# A minibinder for a carboxypeptidase-like regulatory domain protein

The starting design is a helical minibinder of 80 residues that lays its second and third helices against loops and strands of its target, a carboxypeptidase-like regulatory domain-containing protein from Bacteroidota.

Target sequence: MKKLLYIFLFISFSAVSFSGNSDKEKKVIATTQKTLAGKITDVTGESIAGAKITINETGETFFADLEGNFKLTVKTDKVYSISINTIGFQPLEVKSNTLSLFSDLSLKELN

Starting design: SDAAKEALAAELIAAGPEGAERFHRETVRFLRKTLRERRKANPGEPPTPEDRAILAAIIFLLEVREIVQPRFREIYGLPQ

In silico complex, binder last:
Amino acid sequence: MKKLLYIFLFISFSAVSFSGNSDKEKKVIATTQKTLAGKITDVTGESIAGAKITINETGETFFADLEGNFKLTVKTDKVYSISINTIGFQPLEVKSNTLSLFSDLSLKELN
Amino acid sequence: SDAAKEALAAELIAAGPEGAERFHRETVRFLRKTLRERRKANPGEPPTPEDRAILAAIIFLLEVREIVQPRFREIYGLPQ
Repeated sequence: MKKLLYIFLFISFSAVSFSGNSDKEKKVIATTQKTLAGKITDVTGESIAGAKITINETGETFFADLEGNFKLTVKTDKVYSISINTIGFQPLEVKSNTLSLFSDLSLKELN
Repeated sequence: SDAAKEALAAELIAAGPEGAERFHRETVRFLRKTLRERRKANPGEPPTPEDRAILAAIIFLLEVREIVQPRFREIYGLPQ
């Protein structure tokens, strides 16, 4: 019992001394990613398979699956421009801060 | 494969901008219609290898279009 208390006090003292002077770097940044997800449809609600999703700032690309579902990961401290583009439809651009885990995105046909 | 994409892109470049756009739109529309009909015929069933192949073909054609469109902009000075 007294040995554990002594060890505990030693750890606490070391932690205070160690962190006291210059740690201006925020460790919180290490957990700064979030997942965005949703479904790409036409204006009638039909799924659009294989639509391309691009994060414009990074050039990273993803493709919707056979049911029009997509998933992508972004940093939480930035707002990204997300382009959705595929053959036969008008391009759609949205900001990442308007998306969630359940985003529904509708594309208009070019005709 | 990259070789298959380049081979099709060369054929579409030779066909010109209108021919290439018609090919892309008609072919992707057909593939999407086919996939939609297959999924509606088998509701709730997992994707078949044929379903995945149709999706892969759609993605392949999108990637070919990305090769072709910059070449048309260079050759014809077209905004896109």

Binder residues H24, R25, V28, L62 and R65 surround target I87, while R32 hydrogen-bonds to the loops there. Binder L35, R39, P47 and L55 gather around target L66. Salt bridges join binder R36 and K40 to target E46, and binder E66 to target K52.

All structures and binding outcomes here are computed, not measured. Each step is compared with the baseline, the best design so far.

## Around target I87

Step 1 combines R32K and I59T. Binder R32 rests against target I48 and T86, and hydrogen-bonds to T86 and the backbones of A49 and I87. Binder I59 touches target F63. True or false: this variant binds less tightly than the baseline?

Prediction: True, much less tightly. No reliable bound arrangement emerges. Lysine probably cannot reproduce arginine's hydrogen bonds, but the smaller, polar threonine may share the blame.

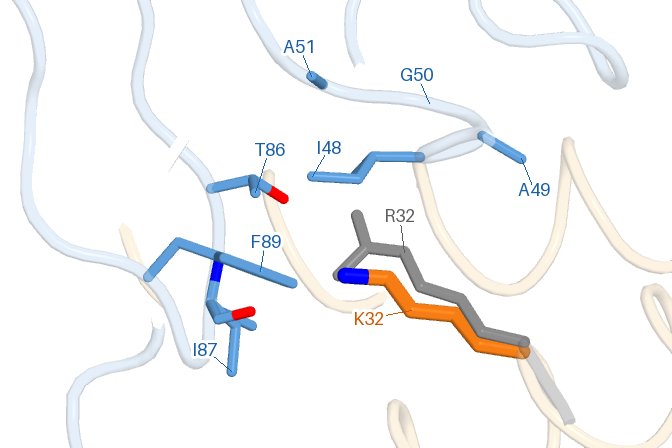
R32K overlaid on the baseline pose near target I48, A49, T86 and I87, with the old side chain gray, the new one orange and target residues blue. Dashes in these pictures mark polar contacts in a single prediction; some don't hold up in repeat predictions, and the text doesn't count them.

Step 2 combines R25T and L62I. Both original residues touch target I87, and binder L62 also meets target F63 and T86. Does the variant lose or gain affinity?

Prediction: Neither, so the baseline stays. Binder T25 only grazes target I87, while I62 keeps target F63 and I87. The reach of the original side chains appears dispensable.

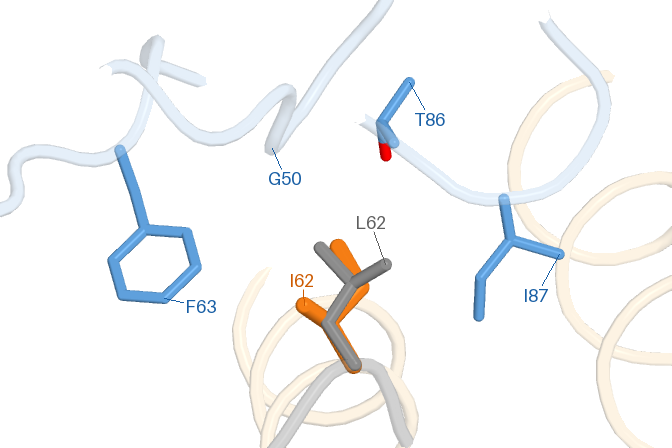
L62I beside target F63, T86 and I87.

Step 3 introduces V28E in helix 2, where the valine sits against target I87. What happens to binding?

Prediction: Binding decreases sharply. The binder can no longer be placed with confidence, plausibly because burying a negative charge against a hydrophobic side chain is costly.

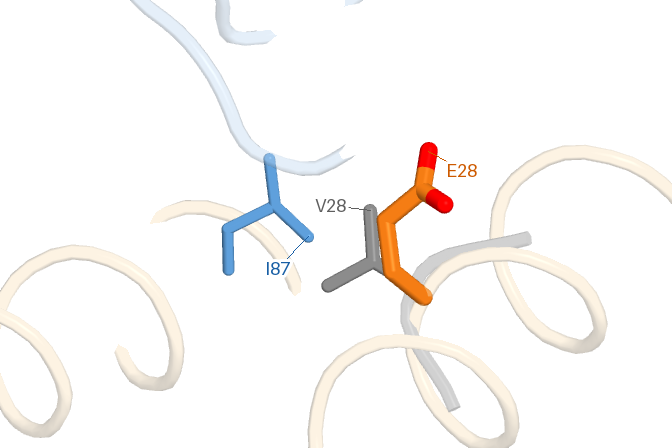
V28E overlaid on the baseline pose beside target I87.

## The salt bridges and the surface from target F63 to L66

Step 4 makes E66K in helix 3, where the glutamate forms a salt bridge with target K52. Would this raise or lower binding?

Prediction: Lower it, most likely by a lot. The new lysine lies near target K52, and binder L62 loses target F63 and T86. Repulsion between like charges probably disturbs this part of the helix.

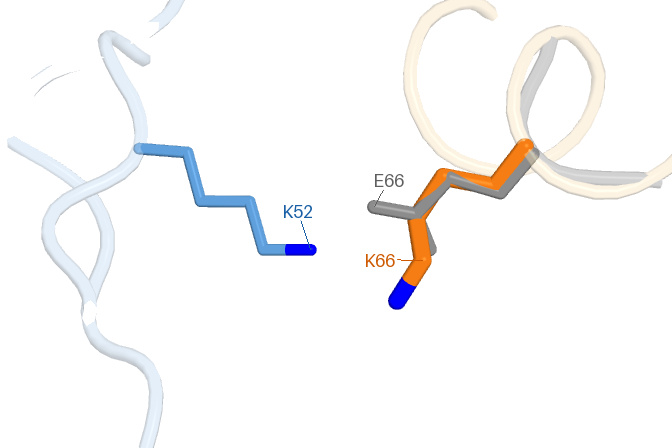
E66K near target K52, with the old binder overlaid on the new pose.

Step 5 makes R36P, replacing an arginine that lies along target E46 and pairs with its charge. If built, would this variant beat the baseline?

Prediction: Probably not; it would fall short. The proline hardly reaches target E46. Binder D51 gains target L66, but binder R25, R39 and L62 lose contacts. Besides removing the salt bridge, proline may distort helix 2.

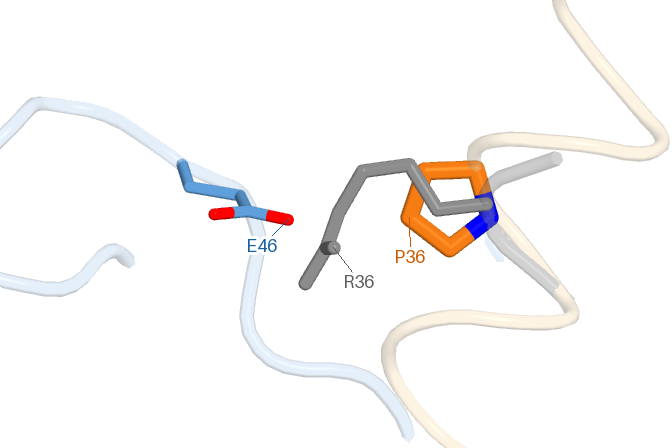
R36P near target E46, with the old binder overlaid on the new pose.

Step 6 makes I59Y in helix 3, where the isoleucine touches target F63. True or false: this variant binds less tightly than the baseline?

Prediction: False; binding is roughly equal, and the substitution is not kept. The tyrosine meets target G50 and F63 and hydrogen-bonds to the A64 backbone. However, the binder shifts, and its L55 and L62 lose contacts, so gains and losses may cancel.

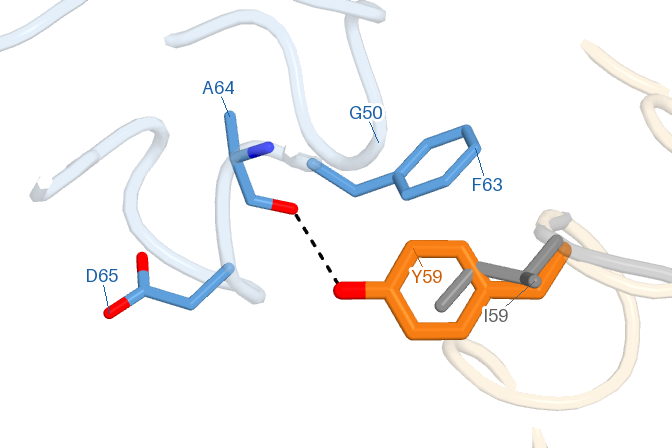
I59Y near target G50, F63 and A64, with the old binder overlaid on the new pose.

Step 7 makes P47L in the loop between helices 2 and 3, where the proline leans on target L66. Is affinity lost or gained?

Prediction: Much affinity is lost. Leucine still touches target L66, though binder R25 loses target I87 and binder R32 no longer packs against target T86. These changes hardly explain so large a drop; proline's rigidity may help position the helices.

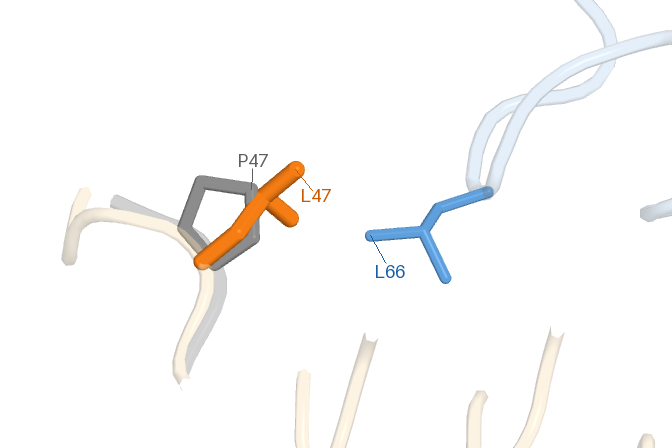
P47L near target L66, with the old binder overlaid on the new pose.

Step 8 combines R36Q and L55V. Binder R36 forms a salt bridge with target E46, and binder L55, in helix 3, covers target A49, D65 and L66. What happens to binding?

Prediction: Binding stays put, and so does the baseline. Glutamine rests on target E46 without a salt bridge, and valine retains only target L66. That bridge therefore seems optional, which suggests that proline's effect in step 5 goes beyond lost charge.

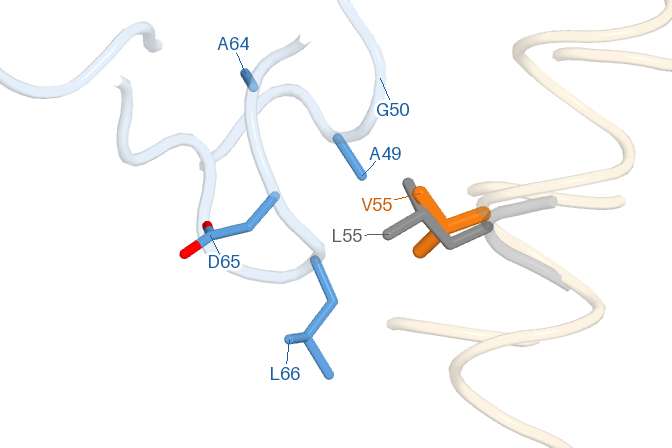
L55V beside target A49, D65 and L66.

Step 9 makes E66L, replacing the glutamate paired with target K52. Would this be expected to raise or lower binding?

Prediction: Lower it, most likely. Leucine still touches target K52 but cannot form the salt bridge, and binder L62 loses target T86. The drop is smaller than with lysine, consistent with attraction being removed without repulsion being added.

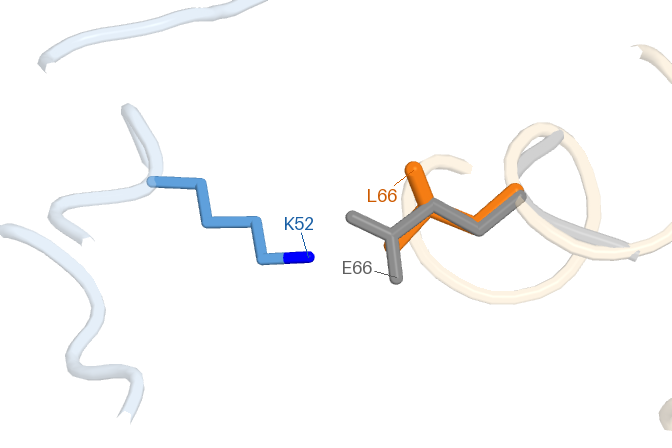
E66L near target K52, with the old binder overlaid on the new pose.

## Side chains facing target I87, L66 and K52

Step 10 makes R65H in helix 3, where the arginine lies against target I87. Would this variant outdo the baseline at binding?

Prediction: Probably not; they would be even, so the baseline stands. Histidine also touches target I87, although binder R25, V28 and R32 lose contacts with that residue. The packing here seems to tolerate some rearrangement.

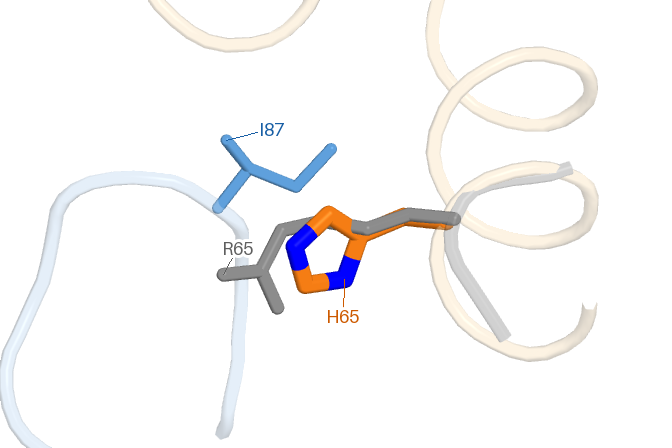
R65H near target I87, with the old binder overlaid on the new pose.

Step 11 makes R32G, replacing the arginine that engages target I48, A49, T86 and I87. True or false: this variant binds less tightly than the baseline?

Prediction: True, it binds less tightly. Glycine makes no lasting contact, and binder R25 and R39 lose target I87 and L66, respectively. This suggests that the arginine does useful work, although glycine may also loosen the helix.

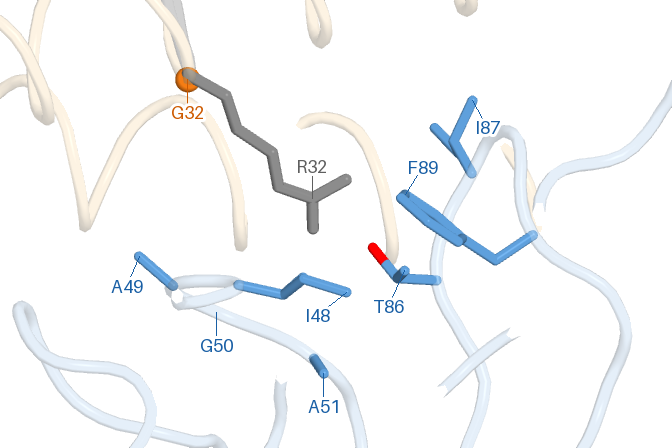
R32G beside target I48, A49, T86 and I87.

Step 12 combines R32A and R65K. Both arginines contact target I87, and the first also reaches target I48, A49 and T86. Does the variant lose or gain affinity?

Prediction: It loses a great deal. Its placement on the target is uncertain. Given steps 10 and 11, shortening binder residue 32 is the likelier cause, but neither substitution is tested alone.

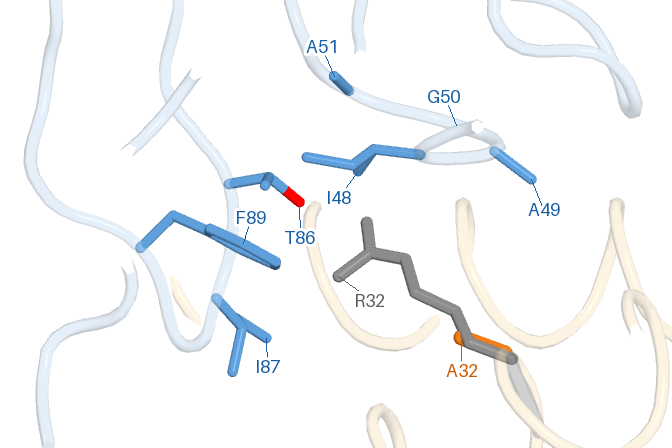
R32A overlaid on the baseline pose near target I48, A49, T86 and I87.

Step 13 combines P47A and E66P. The original proline touches target L66, and the glutamate pairs with target K52. What happens to binding?

Prediction: Binding decreases. Alanine only brushes target L66, the new proline has no stable partner, and binder R32 loses its hydrogen bond to target I87. Lost loop packing, the missing salt bridge and a proline within helix 3 could each contribute.

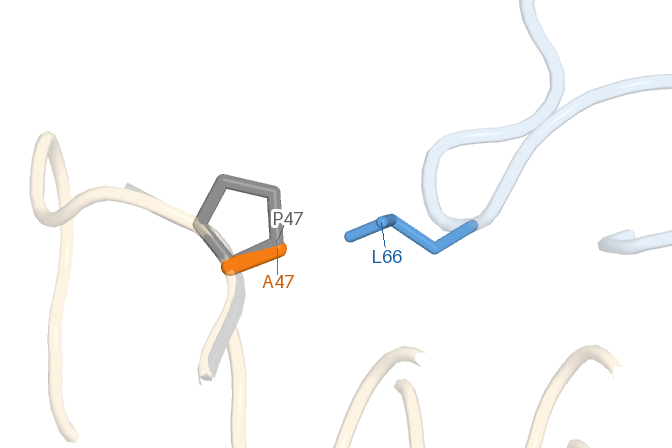
P47A near target L66, with the old binder overlaid on the new pose.

## The target loops around I48 and T86

Step 14 makes V28H, replacing the valine against target I87 in what is still the starting design. Would this raise or lower binding?

Prediction: Raise it, most likely by a lot, and this variant becomes the baseline. Histidine keeps the packing and hydrogen-bonds to target T86 and the I87 backbone. The binder shifts, and its R32 leaves target I48 and A49 for a salt bridge with D42 and hydrogen bonds to the E46 and S47 backbones. Unlike glutamate, histidine can supply polar bonds while uncharged, which may explain their opposite effects.

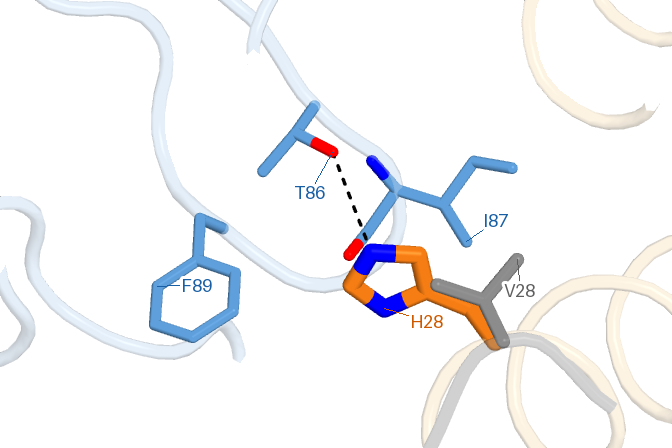
V28H near target T86, I87 and F89, with the old binder overlaid on the new pose.

Step 15 adds R32W to that baseline, where the arginine engages target D42, E46 and S47. If built, would this variant beat the baseline?

Prediction: Probably not; it would fall far short. Tryptophan lies against target D42, I48 and F89 and keeps the S47 backbone bond. Its packing apparently cannot repay the lost salt bridge, and its bulky ring may fit poorly between the loops.

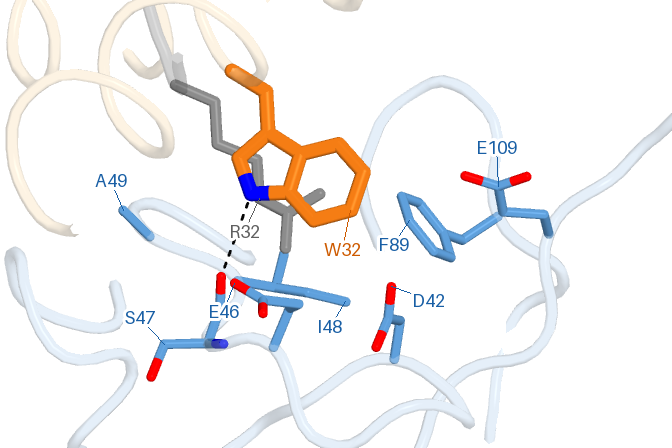
R32W among target D42, S47, I48 and F89.

Step 16 combines R32L and L55H. Binder R32 bonds to target D42, E46 and S47, while binder L55 covers target A49, D65 and L66. True or false: this variant binds less tightly than the baseline?

Prediction: False; it binds more tightly, and both substitutions are kept. Leucine settles against target I48 and A49. Histidine preserves the packing at binder position 55 and adds a hydrogen bond to the target A64 backbone. The pose shifts again, bringing binder E11 to target K2 and Y6, and binder F23 to target K3. Leucine may fit where tryptophan is too bulky, but the gain cannot be assigned to either substitution alone.

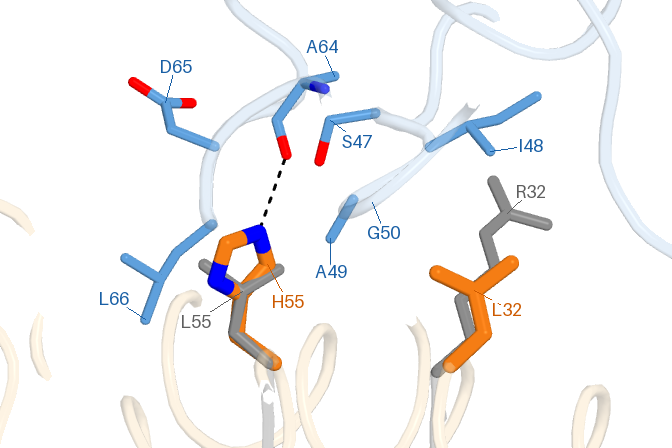
R32L and L55H beside target I48, A49, A64, D65 and L66.

## The whole interface

The best design overall carries V28H, R32L and L55H. It is predicted to bind far better than the starting design, with a confidently modelled interface.

Final design: SDAAKEALAAELIAAGPEGAERFHRETHRFLLKTLRERRKANPGEPPTPEDRAIHAAIIFLLEVREIVQPRFREIYGLPQ

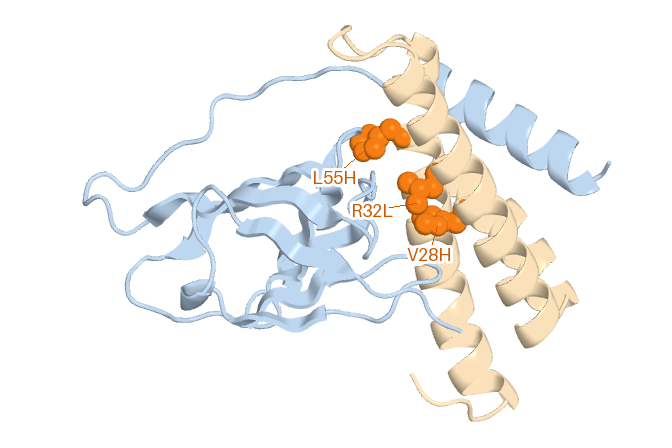
The final complex, with the target pale blue, the binder pale orange and side chains that differ from the start as orange spheres.

The predictions favor a binder that packs around target I87 and L66 while hydrogen-bonding to the nearby backbone. The clearest preference is histidine at binder position 28, which does both; glutamate there is strongly disfavored. Histidine at binder position 55 makes similar contacts, though its support comes only in combination with R32L.

At binder position 32, the predictions favor arginine for polar bonds or, alongside H28 and H55, leucine for packing. Glycine and tryptophan fare poorly, as do the paired variants containing lysine or alanine. They also favor keeping glutamate at binder position 66, opposite target K52, and proline at loop position 47. Binder positions 25, 36, 59, 62 and 65 accept some substitutions with little change in predicted binding. The modelled results argue against a positive charge facing target K52, and against proline at the helical contact positions tried.